The target was a bacterial D-aminoacyl-tRNA deacylase: MRTLVQRVTQAAVTVDSRTVGSIERGLLVFVGVGREDTVDEAEWLAKRVAGLRVFETPDGKMNLSVNEVGGSVLAVPQFTLYGECRKGMRPDFINAAPPDAARPVFDAFVDALRREKATVATGAFREHMHVTLVNDGPVTLWIERAHAASGAQAPVGVQ

The starting binder was a nanobody (VHH), numbered here sequentially rather than by an antibody scheme: QVQLVESGGGLVQAGGSLRLSCAASGSNFSDYNWGWYRQAPGKERELVAAIAHDDTWTYYADSVKGRFTISRDNAKNTVYLQMNSLKPEDTAVYYCAARNKRLKQVYWGQGTQVTVSS

This is the structural model for those sequences.
Amino acid sequence: MRTLVQRVTQAAVTVDSRTVGSIERGLLVFVGVGREDTVDEAEWLAKRVAGLRVFETPDGKMNLSVNEVGGSVLAVPQFTLYGECRKGMRPDFINAAPPDAARPVFDAFVDALRREKATVATGAFREHMHVTLVNDGPVTLWIERAHAASGAQAPVGVQ
Amino acid sequence: QVQLVESGGGLVQAGGSLRLSCAASGSNFSDYNWGWYRQAPGKERELVAAIAHDDTWTYYADSVKGRFTISRDNAKNTVYLQMNSLKPEDTAVYYCAARNKRLKQVYWGQGTQVTVSS
């Protein structure tokens, strides 16, 4: 599961000129679901995003989470985070989960963010979305959790 | 140049109240994020409360939530820390800090002593 996280002063998703999700200050999170991803990857990433200390204190240090500054999360489904771009000029998305498999995992990510007490708005699945944002910094982070990273199925002596 | 001067510290009994003031000099404070920090003997300086330059957010350390309130008065170029229900653990030197977001420069006051007796 892959996330691209941007610190924003505002962000919005529109579909056919209608706003489907918007936030003021907070995090815009593009969310890609991989073929092997489960609720476990979604919950792990949601906890990381909600606790991510990227908001500045008056001493100029990144010491505050989105919740500590009263900010919000805009979660946008984005399968193109699984784009393979090293093999040719046309991206390959074979490792992205299909929409029916991705939706439950994305919904688990959003639900886990809300359990972490985040205020969450969402984009729309399978829609042509226009995403507007003001990146504040800029601050842009890539956070991922691979299913194999759980290590539960690792052979003896692979450590 | 921004110059910060804290006042309102002193000796107070547990359960008492104090209001700290941070008076600033300079032509434009609307661009400054403000914070109150404290440092007890032998401890690191810690953030107690903060307020955004545009009032869009405030922050409080868990140890002071519900007891302390940060505020500012732009007409007076002053930031306040209202401290209620004071505890001996609140004993420290209190510093105000100001940061201009655009310039990324941080200013510190000299500090004011707060002593809470049991």

The site centered on a target loop, Thr57-Pro58-Asp59-Gly60. Around it lay strand residues Arg7 and Glu56, loop residues Arg25, Leu64 and Asp136, and helical Glu68 and Val69. All structures and binding effects here came from computation, not laboratory measurement. Each trial was compared with the working design, meaning the best so far.

The first trial, T56G, was predicted to perform worse than the starting design. Thr56 in CDR2 had only grazed target Arg25, yet the variant could not be placed reliably on the target. So faint a contact hardly explained that, though glycine may have loosened the loop.

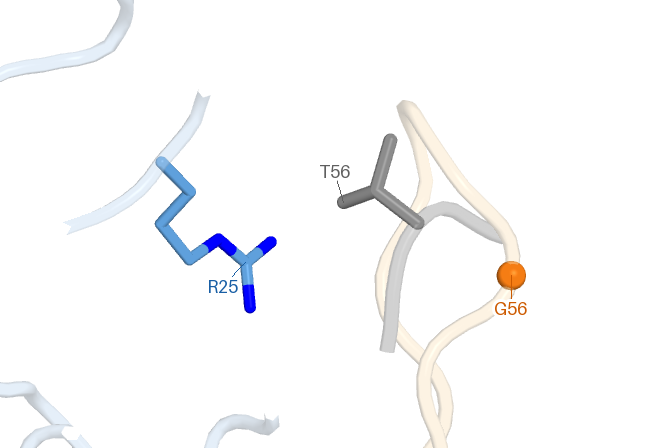
T56G near target Arg25, with the old side chain gray, the new one orange and target residues blue, as in all the close-ups. Each close-up shows one of several predicted models, with close polar atoms joined by dashes; the text counts only contacts that most of the models share.

Should A50L be made, the next prediction said, recognition would deteriorate. Ala50 in CDR2 had rested against target Pro58, and leucine left no dependable binding arrangement. A larger side chain probably crowded the space that the proline occupied.

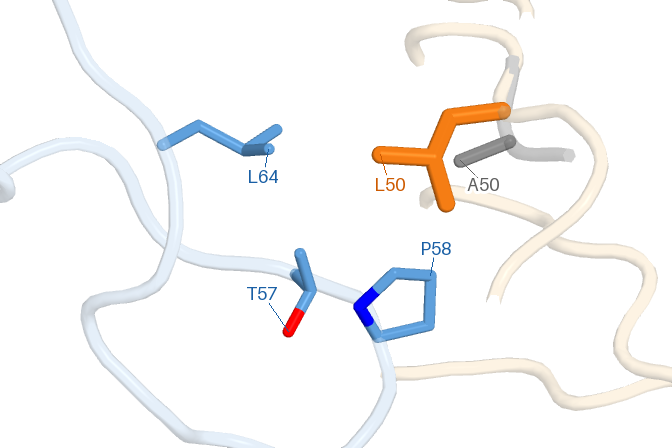
A50L with target Thr57, Pro58 and Leu64.

For V106I, predicted binding was lower. Val106 in CDR3 had leaned on target Asp59, and with isoleucine the docking became uncertain. The replacement added just one carbon, suggesting little room beside the aspartate.

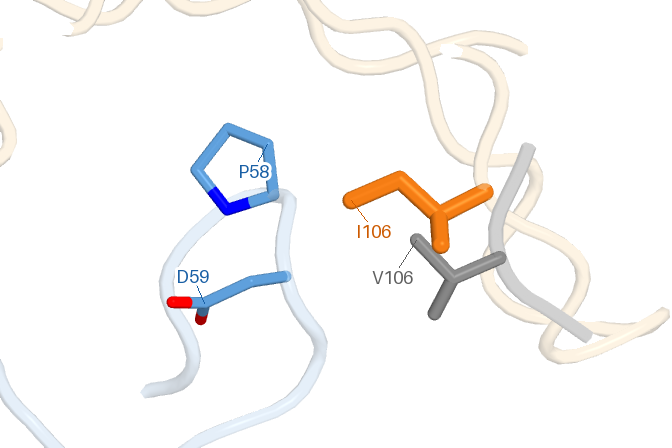
V106I with target Pro58 and Asp59.

Next came V106H, and the predicted call was reduced binding. Histidine can hydrogen bond to a carboxylate, but no credible complex emerged to show it doing so with target Asp59. Its ring may simply have been too bulky.

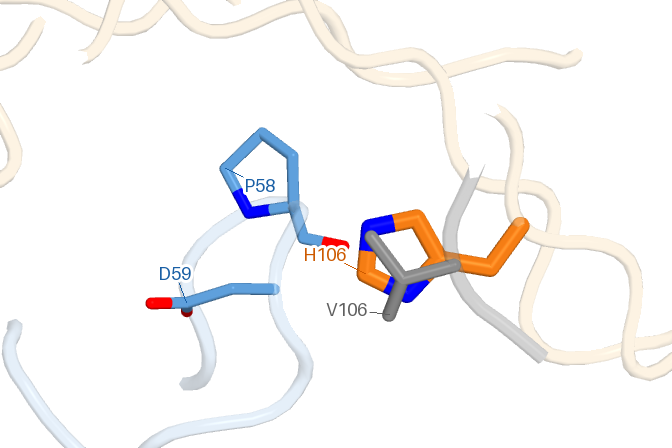
V106H with target Pro58 and Asp59.

W57G, compared with the working design, was predicted to reduce affinity. Trp57 in CDR2 had covered target Arg25, Leu64 and Val69. Glycine offered nothing to bury that largely nonpolar patch, which plausibly explained why the variant found no settled position.

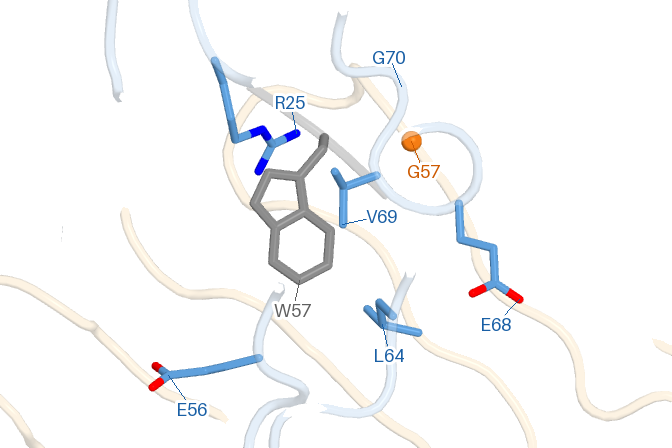
W57G with the target patch around Arg25, Leu64 and Val69.

The G35P change hurt modelled binding. Gly35, at the end of CDR1, had brushed target Pro58, and the variant's placement was unreliable. Proline restricts the backbone and removes an amide hydrogen, so it may have disturbed the binder's own strand.

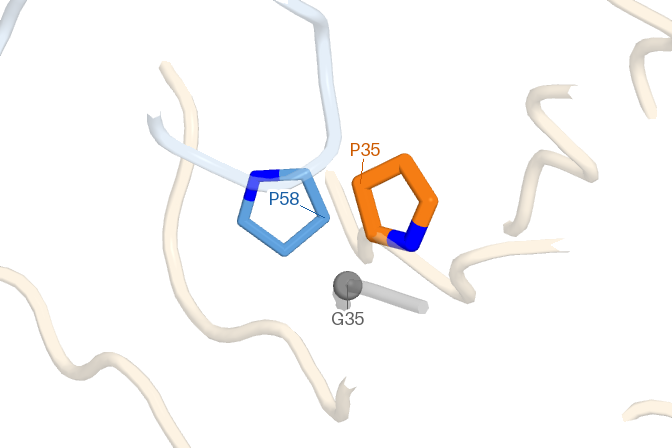
G35P beside target Pro58.

Against the target, W57N was expected to perform worse than the working design. Again no trustworthy complex formed. A short, polar asparagine was presumably a poor substitute for the broad indole ring over target Leu64 and Val69.

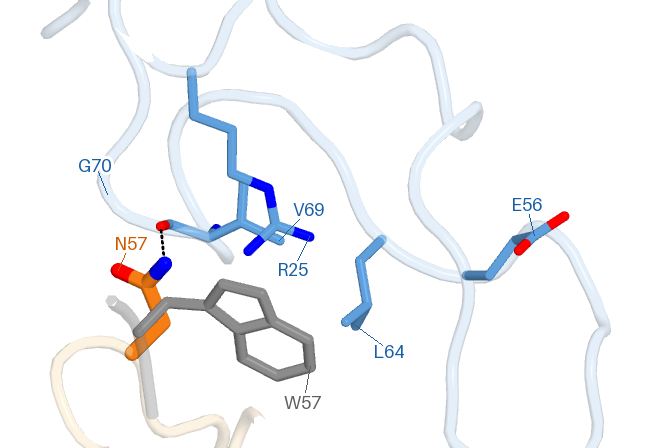
W57N with the target surface including Arg25, Leu64 and Val69.

With G35A+Y59N+K101G, recognition was predicted to deteriorate. This trial added a methyl near target Pro58, removed the CDR2 Tyr59 ring from target Leu64 and Glu68, and deleted the salt bridge between CDR3 Lys101 and target Asp136. The docking was unresolved, and no single replacement could be blamed.

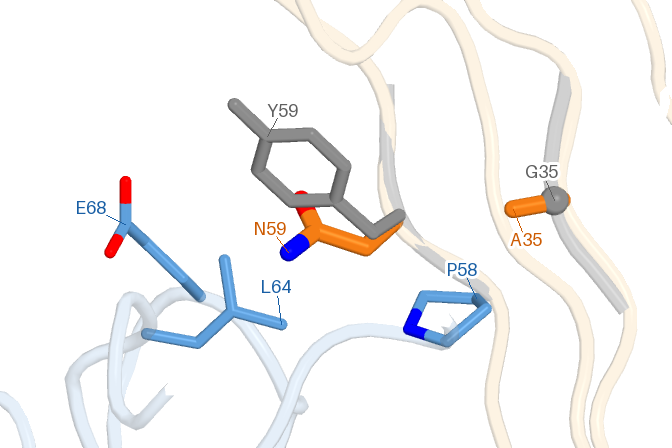
Y59N and G35A laid onto the earlier design's pose, with target Pro58, Leu64 and Glu68.

For W57E+R99S+K101N, computed binding was lower. Besides losing Trp57, the binder gave up the CDR3 salt bridges from Arg99 to target Glu56 and from Lys101 to target Asp136. No convincing complex remained. Shedding positive charge while adding negative charge probably suited this acidic site poorly, though the effects were inseparable.

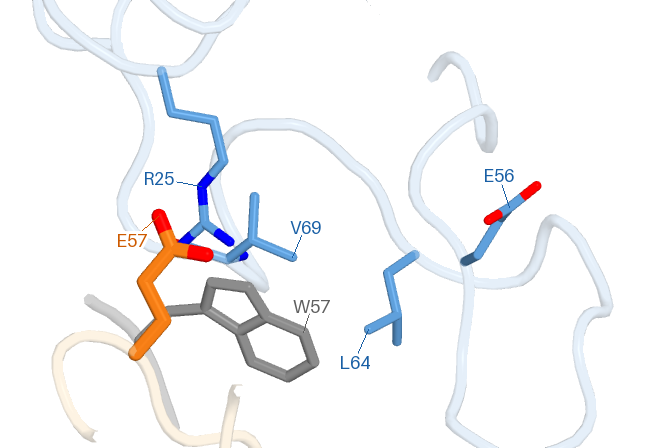
W57E laid onto the earlier design's pose, with target Arg25, Glu56, Leu64 and Val69.

On G35M+T58F+Y59E, the predicted call was reduced binding. Large side chains replaced Gly35 and CDR2 Thr58, which had only skimmed target Pro58 and Glu68 respectively, while glutamate replaced the tyrosine beside target Glu68. Crowding or charge repulsion could each have left the docking in doubt. The starting sequence was still the working design.

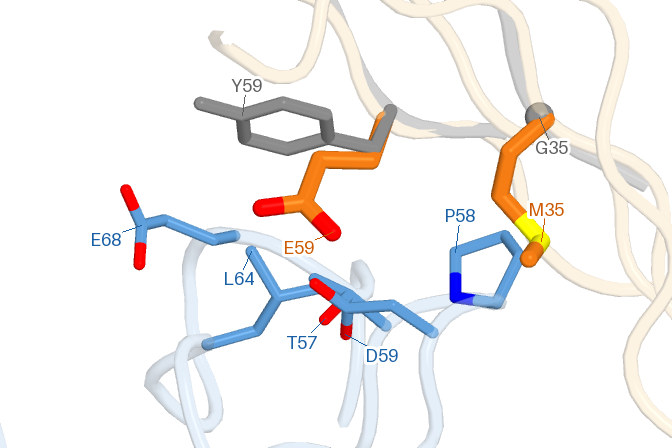
Y59E and G35M laid onto the earlier design's pose, with target residues including Pro58, Leu64 and Glu68.

R99L, compared with the working design, was predicted to enhance affinity. Leucine kept the arginine's contacts with target Pro58 and Gly60 but lost its salt bridge to Glu56, which binder Lys101 picked up instead. Apparently a nonpolar side chain could serve against the loop while a neighbor supplied the charge. This became the working design.

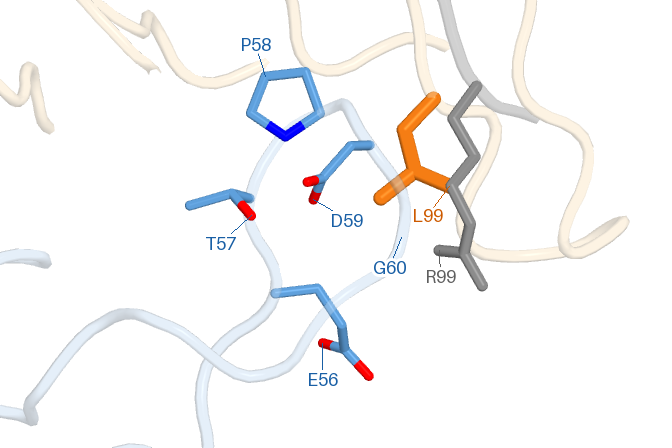
R99L with target Glu56 through Gly60.

The V106S change, made on that Leu99 background, hurt predicted binding severely. Valine's contact with target Asp59 gave way to a complex too uncertain to interpret. Lost nonpolar surface may have mattered, but the contacts did not account for so large a drop. Val106 stayed.

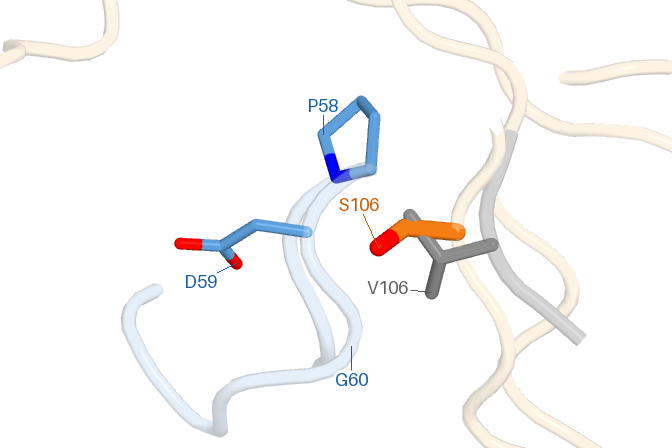
V106S laid onto the earlier design's pose, with target Pro58, Asp59 and Gly60.

Against the target, W34M+L99R+V106S was predicted to perform better than the working design. Ser106 hydrogen bonded to the backbone of target Pro58, and the restored Arg99 took back the Glu56 salt bridge from Lys101. In CDR1, Met34 only grazed Pro58, as tryptophan had. Serine's effect thus seemed to depend on Met34, Arg99 or both, and no replacement could claim the gain alone. All three were carried forward.

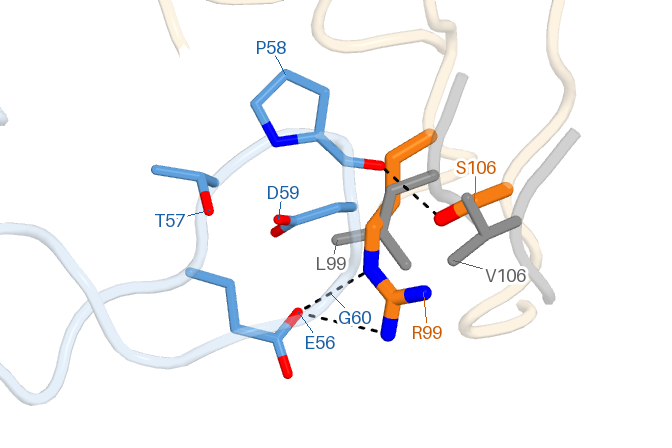
L99R and V106S with target Glu56 through Gly60.

Should Y59M+A97K+A98I be made, recognition was expected to deteriorate sharply. Methionine replaced the aromatic ring on target Leu64 and Glu68, while two CDR3 alanines at the fringe of target Pro58 became much larger. The variant could not be docked with any assurance, perhaps through lost packing, crowding or both, and it was dropped.

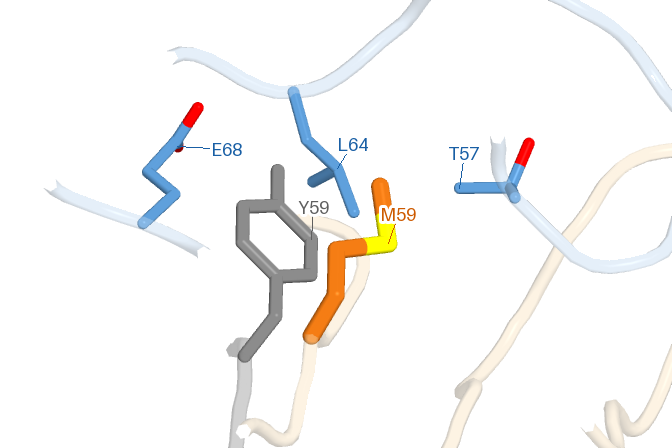
Y59M with target Thr57, Leu64 and Glu68.

For N33L, predicted binding was much higher. Asn33 in CDR1 had scarcely reached target Pro58, whereas leucine nestled against both Thr57 and Pro58. It probably turned a marginal polar contact into useful hydrophobic burial against the proline ring. The replacement was kept.

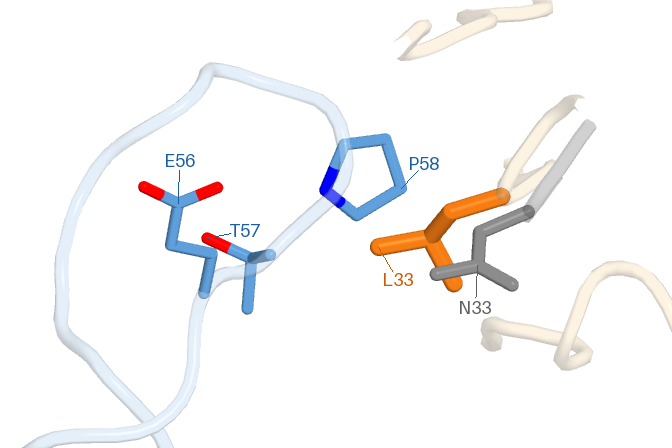
N33L with target Glu56, Thr57 and Pro58.

The best design overall was the starting sequence with N33L+W34M+V106S: QVQLVESGGGLVQAGGSLRLSCAASGSNFSDYLMGWYRQAPGKERELVAAIAHDDTWTYYADSVKGRFTISRDNAKNTVYLQMNSLKPEDTAVYYCAARNKRLKQSYWGQGTQVTVSS

Its predicted binding was far better than that of the start, although the modelled interface carried only moderate confidence.

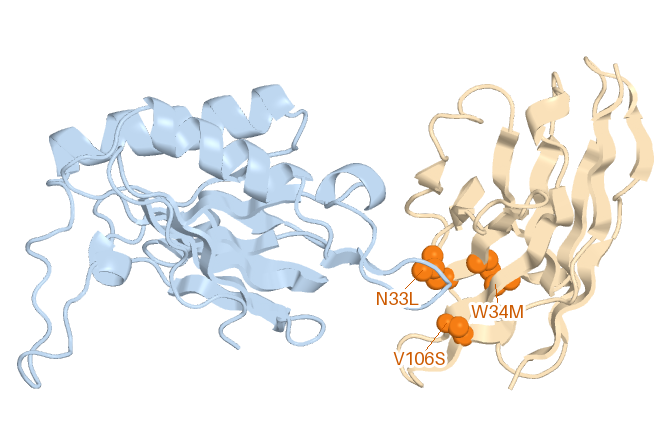
The final complex, with the target pale blue, the binder pale orange and side chains differing from the start shown as orange spheres.

Overall, the predictions favored a close, largely nonpolar cradle for target Thr57 and Pro58, built from binder Leu33, framework Leu47 and a small Ala50. Leucine at 33 was the clearest single gain. Polar groups complemented that cradle: framework Tyr37 hydrogen bonded to the side chain and backbone of target Asp59, framework Trp108 lay against the same residue, and Ser106 bonded to the Pro58 backbone. That serine was favored only in the company of Met34 and Arg99.

Over target Leu64, Glu68 and Val69, the models favored aromatic cover from binder Trp57 and Tyr59, though Tyr59 was never replaced alone. They also favored positive charge within reach of target Glu56 and Asp136, supplied by binder Arg99 and Lys101, even with Lys101 close to the like-charged target Arg7. Leucine could serve at 99 when Val106 was present and Lys101 reached Glu56.

The predictions argued against extra bulk at binder positions 50 and 106, proline at 35, glycine at 56 and small side chains at 57. More tentatively, since these came only in combinations, they disfavored acidic replacements at 57 or 59, enlarging 97 and 98, and removing both CDR3 salt bridges.